# Walking a Nanobody Across an Arginine-Rich Surface

The target is a DUF1922 domain-containing protein from the TACK group of archaea, and the binder is a nanobody, a single antibody domain that makes most of its contacts through three loops, CDR1, CDR2 and CDR3. Everything said here about structure and binding is computed; none of it was measured in an assay.

Target sequence: MIPLSMKRYVVALCHNCGEPRVVRMPARSFLCFRCGCRNSVSKVKFVGASDDIDEATYIAKRVRLARH

Starting nanobody sequence: EVQLVESGGGLVQPGGSLRLSCAASGFTSSDFDYAWFRQAPGKEREGVSGIDSQTGTTYYADSVKGRFTISSDNAKNTVYLQMNSLRPEDTAVYYCARNERIYDDDGEPVEKDYWGKGTLVTVSS

Co-folded model of the target and the binder:
């Protein structure tokens, strides 16, 4: 099922360490690959979204580089 | 019921290589990802590498990028970490993690994390 208003992929920031992660929707939560904290999708900051996995991955990489 | 069993740890000299394996058994979901974490004495557990089974995207910590490679063989329910050019600061217990997504009767996702017991890697002269 593909929601008309929802992108397939979101780029979310871990609430603990700020590491961006590409999250395939629908999801209620995700594990941060950097710090291991489980994040609720409803409580984290989104910094991008796309139906294209390559675009979502690019957004995540760009955000990660901007943090350093 | 469900299990993650790491293997491949050991003692290696600086500059050496090791390949860690994590065998998953008892899992029922086809929607999952794997990650390797490590914890050195007196330090917080930190992510080393991760791989998302659905997208194929990978994560590497800056300290291991270019030296470590994560891969998975989903037919064998196994994830690997190839560790090259090992350094003393890579000494740690390495843990395998699997995040599994299952959909309930209403189609809503439920995610759970599973952790292995860890395998020790010692990089020392």

Residues are numbered in order along each chain, not by an antibody numbering scheme.

The nanobody sits on a patch of the target that is crowded with arginines (R21, R24, R28, R34, R38 and R64) around a greasy center that includes L31 and F33. The starting design meets the positive charge with acids. In CDR1, D31 forms a salt bridge with target R24 and D33 with R21. In CDR2, D52 also pairs with R21, while T55 rests on target Y9 and I53, and Y59 covers E19, F33, R34 and R64. In CDR3, E108 pairs with R28, D113 pairs with R38, and E111 hydrogen-bonds to S29 and to the backbone of R28 and S29. Framework residue F37 lies against L31, F33 and G36.

Each variant below changes the reference, meaning the best design so far. A change that ranks higher is kept and becomes part of the new reference; otherwise the reference stays as it was.

## Variant 1: D113N

Changing D113 to asparagine is predicted to be neutral, so the reference keeps D113. This CDR3 aspartate rests on target L31 and forms a salt bridge with R38. N113 is almost the same size but carries no charge, and it has only slight contact with either residue. The salt bridge probably adds little here, since losing it costs nothing noticeable in the prediction.

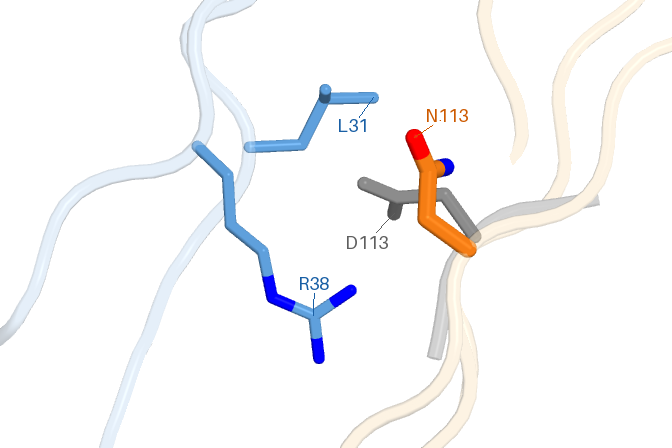
Close-up of D113N with target residues L31 and R38; the old side chain is gray, the new one orange and the target's residues blue. The close-ups each come from a single predicted structure, whose polar contacts are dashed; the text goes by what most predictions agree on, which may be fewer bonds.

## Variant 2: E111Q

E111Q ranks far lower than the reference and is not kept. In the reference, the CDR3 residue E111 hydrogen-bonds to the side chain of target S29 and to the backbone of R28 and S29. Glutamine matches glutamate in size but is neutral, and with it the model no longer settles on a reliable pose, so its contacts cannot be read. A likely reason is the loss of negative charge beside the target's arginines.

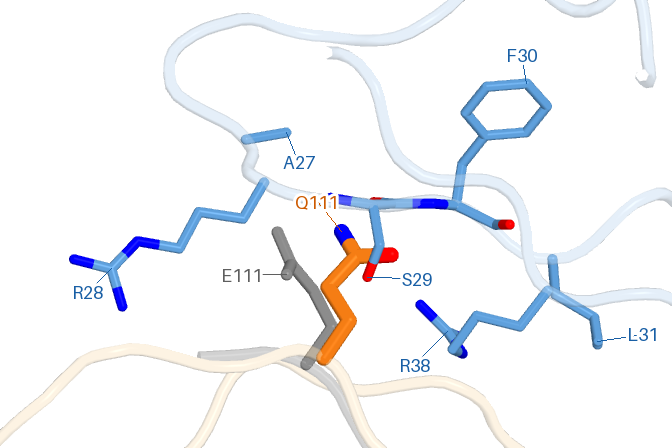
Close-up of E111Q, laid onto the earlier design's pose, with target residues A27, R28, S29, F30, L31 and R38.

## Variant 3: N99Y

N99Y is predicted to strengthen binding, and it becomes the new reference. In CDR3, N99 has only slight contact with target R38. Y99 hydrogen-bonds to S29 and R38 and lies against S29, F30, L31 and R38. Tyrosine probably suits this spot because it pairs a broad aromatic ring with a polar hydroxyl. The neighborhood shifts too: the backbone of E111 gains a hydrogen bond to R38, while R101 gives up its contacts with R24 and A27 and ends up near R21, another positive charge.

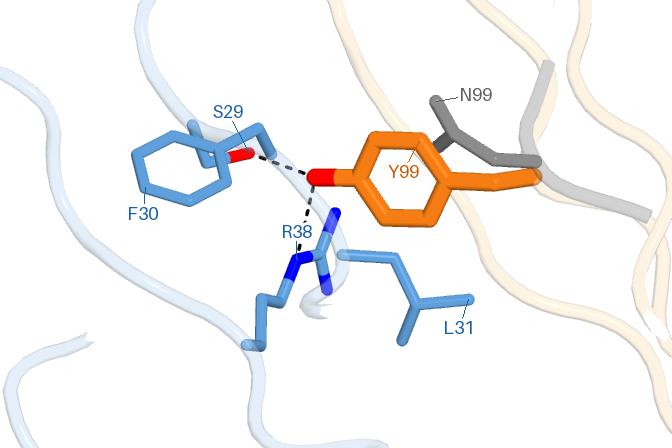
Close-up of N99Y with target residues S29, F30, L31 and R38.

## Variant 4: G50W

With Y99 now in the reference, G50W is predicted to diminish binding severely, and it is dropped. G50 is a CDR2 glycine that comes only lightly near target F33. An aromatic side chain might be expected to enjoy F33's company, yet the model finds no dependable pose for W50. The simplest inference is that there is no room for such a bulky group.

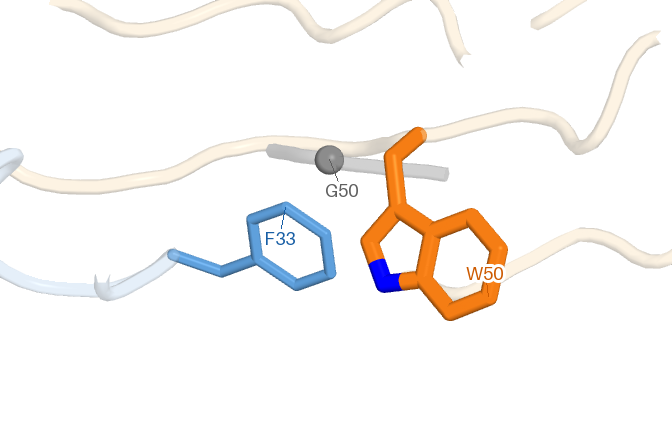
Close-up of G50W with target residue F33.

## Variant 5: K112R

K112R is predicted to be neutral, and K112 stays. This CDR3 residue sits at the margin of the contact, with only a light touch on target R38, and arginine does the same. Both side chains are long and positively charged, so it makes sense that little changes.

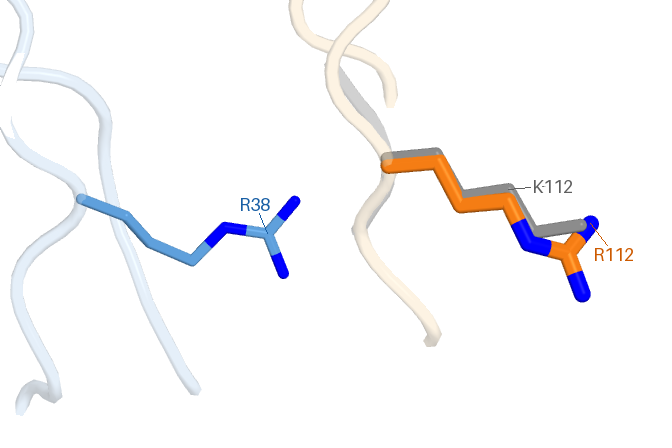
Close-up of K112R with target residue R38.

## Variant 6: G50D

By the score, G50D is far inferior to the reference, which keeps its glycine. Aspartate is much smaller than tryptophan and brings a negative charge toward a surface rich in arginine. Even so, the prediction gives no trustworthy placement. Charge does not rescue this position, which suggests that even a modest side chain is unwelcome here.

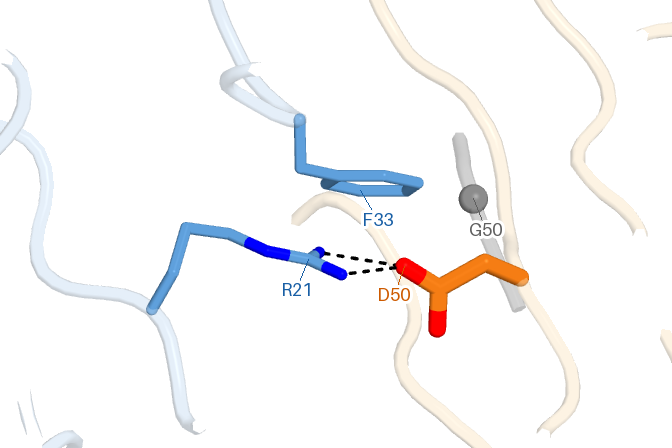
Close-up of G50D with target residues R21 and F33.

## Variant 7: G50E

G50E is also predicted to be strongly deleterious, and G50 remains. Glutamate carries the same charge as aspartate on a longer side chain, and again the modelled complex has no pose to rely on. Across tryptophan, aspartate and glutamate, the shared feature is a side chain where glycine has none, so lack of space remains the plainest inference.

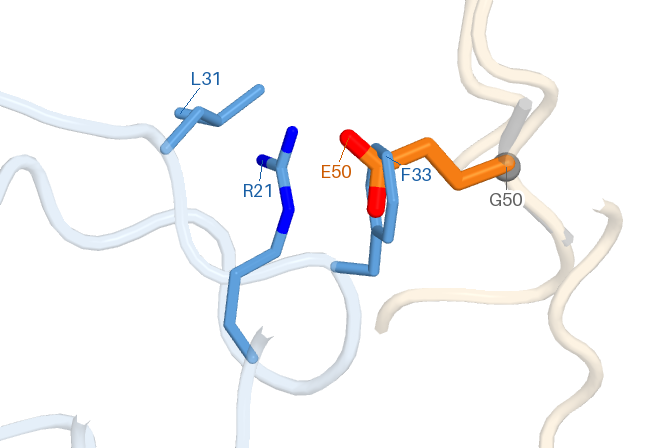
Close-up of G50E, laid onto the earlier design's pose, with target residues R21, L31 and F33.

## Variant 8: D33S

D33S ranks higher than the reference and is carried forward alongside Y99. In CDR1, D33 forms a salt bridge with target R21 and also lies against F33. S33 gives up the salt bridge but keeps its place on F33. Serine may sit more comfortably against that aromatic ring because it is small and uncharged, and D52 still pairs with R21. Elsewhere, R101 moves out of R21's neighborhood, rests on A27 again and hydrogen-bonds to the backbone of S29.

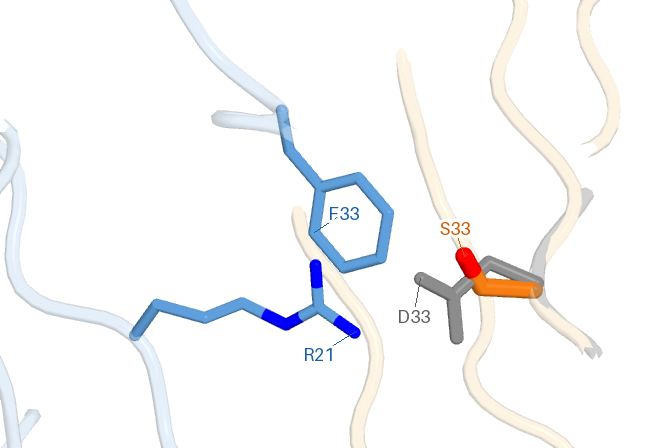
Close-up of D33S with target residues R21 and F33.

## Variant 9: E111R

E111R is predicted to weaken binding by a wide margin, so E111 stays. The glutamate's hydrogen bonds to R28, S29 and R38 all disappear, and R111 is left resting on target R38. Placing a positive side chain among the target's arginines probably causes repulsion. The disturbance spreads: F37 loses L31, and R101 loses its hydrogen bond to the S29 backbone.

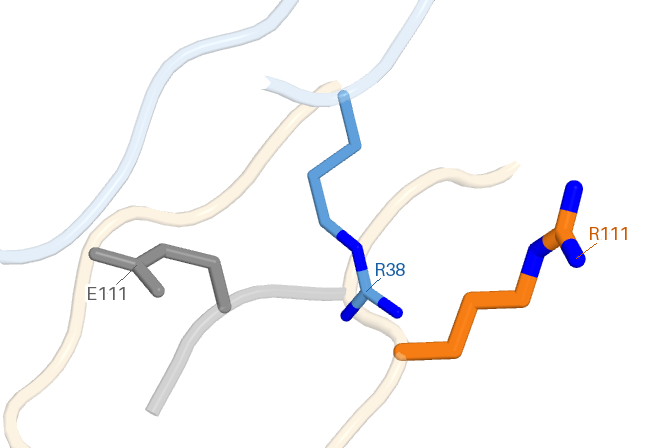
Close-up of E111R, with the old binder laid onto the new pose, and target residue R38.

## Variant 10: T55I

T55I ranks lower than the reference and is not adopted. In the reference, the CDR2 residue T55 rests on target Y9, R24 and I53. Isoleucine is larger and wholly nonpolar; it keeps I53 and reaches V22, but loses Y9 and R24. Greasy contact alone does not seem to make up for threonine's mix of methyl and hydroxyl.

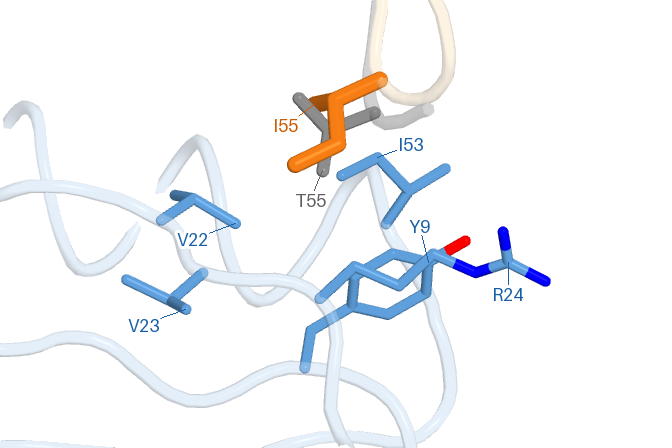
Close-up of T55I with target residues Y9, V22, V23, R24 and I53.

## Variant 11: Y59R

Y59R is predicted to be strongly deleterious, and Y59 is retained. This CDR2 tyrosine covers target E19, F33, R34 and R64. With arginine in its place, the model offers no reliable pose. Arginine could in principle pair with E19, but it also brings positive charge toward R34 and R64 and gives up the aromatic ring, which together probably explain the drop.

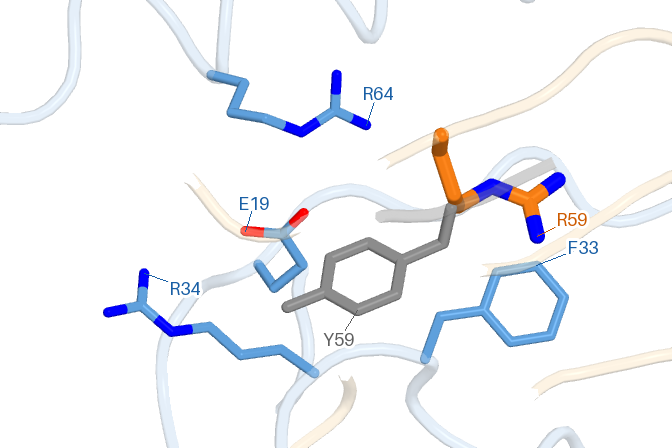
Close-up of Y59R with target residues E19, F33, R34 and R64.

## Variant 12: D52E

D52E is inferior by the score, and the reference keeps D52. The change preserves the charge, and E52 still forms a salt bridge with target R21. Nearby, Q54 loses a hydrogen bond to R24 while D31 gains a salt bridge with it. The listed contacts do not clearly account for the decline; the extra length of glutamate may simply fit less well.

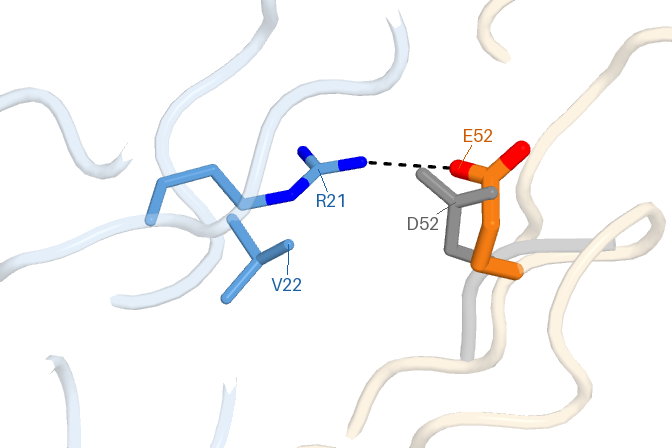
Close-up of D52E with target residues R21 and V22.

## Variant 13: T55V

T55V is predicted to weaken binding, so the threonine survives a second challenge. Valine has nearly threonine's shape without its hydroxyl. V55 keeps target Y9 and I53 and adds V22, but, like isoleucine, it loses R24. Because the shape is so similar, the missing polar group is a reasonable suspect.

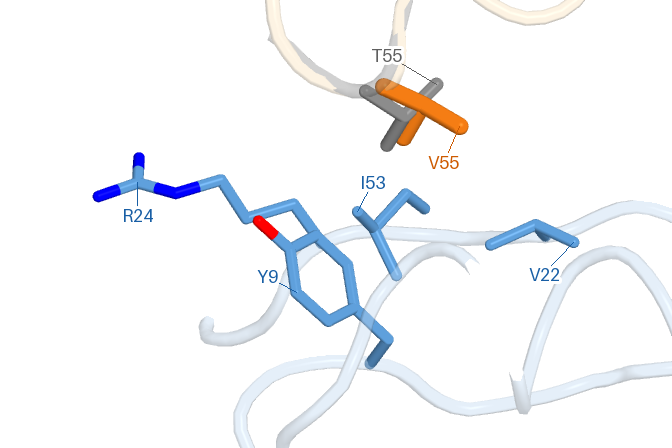
Close-up of T55V with target residues Y9, V22, R24 and I53.

## Variant 14: E111Y

E111Y ranks lower than the reference, which retains E111. Tyrosine keeps much of the local network: a hydrogen bond to the backbone of target R28, contact with R28 and S29, and its own backbone hydrogen bond to R38. It loses the hydrogen bonds to S29, and it has no negative charge to offer the arginines, which likely matters. F37 and R101 also lose contacts.

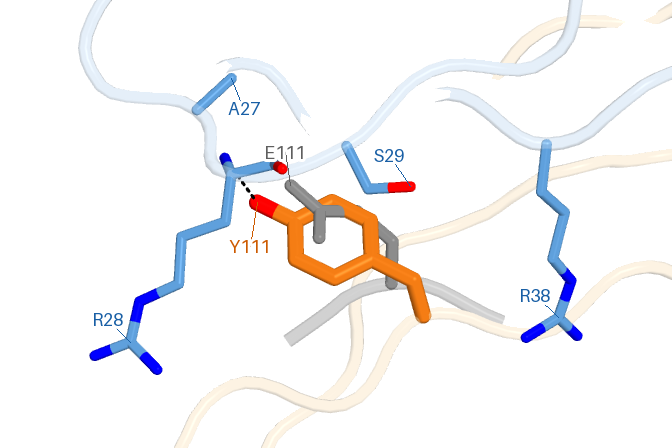
Close-up of E111Y with target residues A27, R28, S29 and R38.

## Variant 15: Y34D

Y34D is predicted to be neutral, and Y34 stays. In CDR1, this residue has only a passing contact with target F33, and the aspartate is no closer. Swapping a large aromatic for a small acid is a drastic change, but at a position that does so little at the interface it has little to disturb.

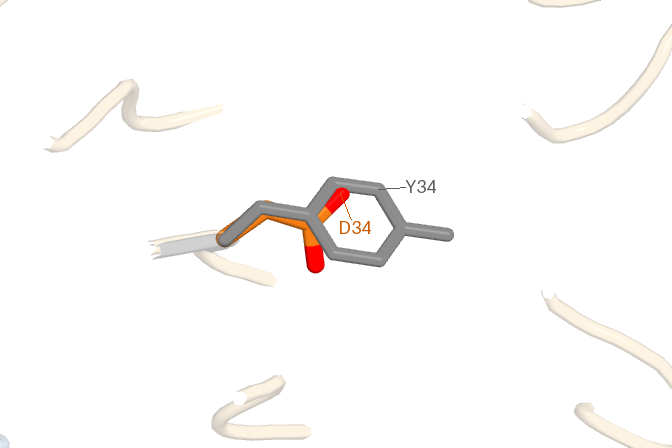
Close-up of Y34D; no target residue is close enough to be drawn.

## Variant 16: D113F

D113F is predicted to diminish binding greatly, and D113 remains. In the current reference, D113 forms a salt bridge with target R38. F113 instead lies against L31 and R38, while Y99 loses its contact with R38 and gains a hydrogen bond to the S29 backbone. Since neutral asparagine was tolerated earlier, the bulk and greasiness of phenylalanine are likelier culprits than the lost charge.

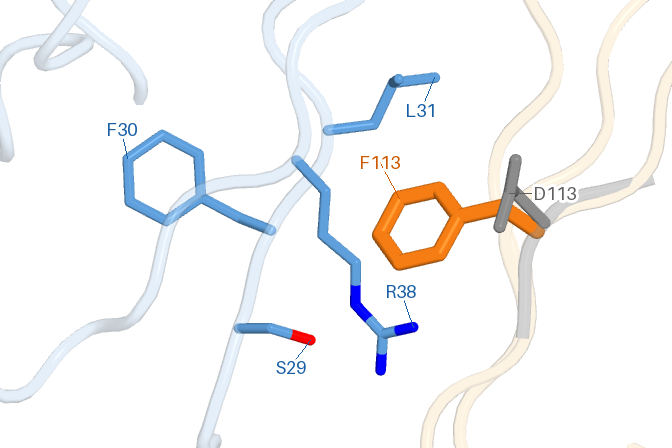
Close-up of D113F with target residues S29, F30, L31 and R38.

## Variant 17: S33M

S33M ranks far lower than the reference, so S33 is kept. Methionine stays against target F33 and adds contact with L31, yet the prediction falls sharply. More greasy contact is evidently not enough; the longer side chain probably crowds a place that suits a small one.

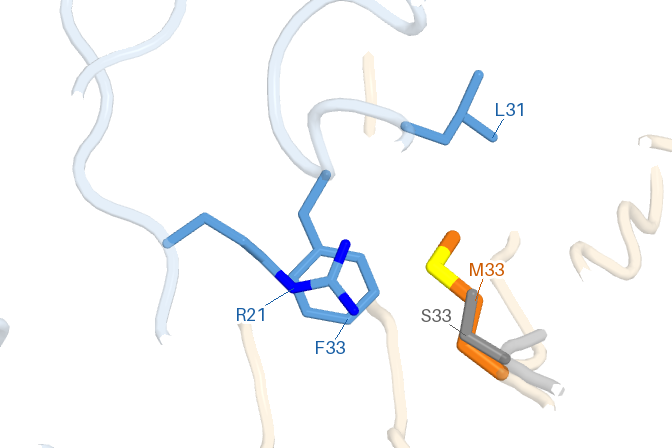
Close-up of S33M with target residues R21, L31 and F33.

## Variant 18: Q54I

Q54I is predicted to be neutral, and Q54 remains in the reference. This CDR2 glutamine hydrogen-bonds to target R24 and rests on it. I54 keeps the contact but loses the hydrogen bond, while D31 gains a salt bridge with R24. That new charge pairing may offset the loss.

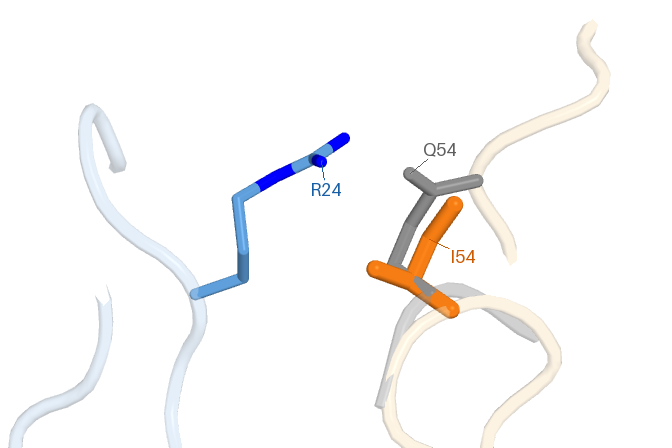
Close-up of Q54I with target residue R24.

## The final design

The best design carries two changes from the start, N99Y and D33S, and is predicted to bind far better than the starting nanobody.

Final nanobody sequence: EVQLVESGGGLVQPGGSLRLSCAASGFTSSDFSYAWFRQAPGKEREGVSGIDSQTGTTYYADSVKGRFTISSDNAKNTVYLQMNSLRPEDTAVYYCARYERIYDDDGEPVEKDYWGKGTLVTVSS

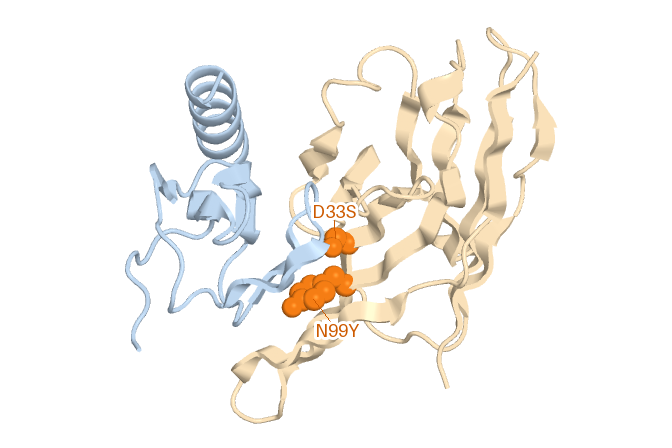
The whole final complex, with the target pale blue, the binder pale orange and the side chains that differ from the start shown as orange spheres.

## What this target wants from a binder

The predictions favor a binder that answers the arginines with well-placed acids and covers the greasy center without crowding it. E111 is the clearest anchor: glutamine, arginine and tyrosine all rank lower, so a glutamate beside R28, S29 and R38 looks worth protecting. D52 is favored opposite R21, and even the longer glutamate costs something.

Aromatic side chains pay off in particular places. Y99 serves the stretch from S29 to L31 together with R38, and Y59 covers F33 and its surroundings, though only arginine was tried in its place. Position 33 favors something small and uncharged against F33: serine outranks both aspartate and methionine. T55 is best left as threonine, since greasier replacements rank lower.

Avoid any side chain at G50, bulky greasy groups at 33 and 113, and added positive charge at 59 and 111. Not every acid is essential, as D113N and D33S show. Positions 34, 54 and 112 tolerated the single change tried at each, so they may offer freedom to adjust other properties, though one substitution apiece is thin evidence.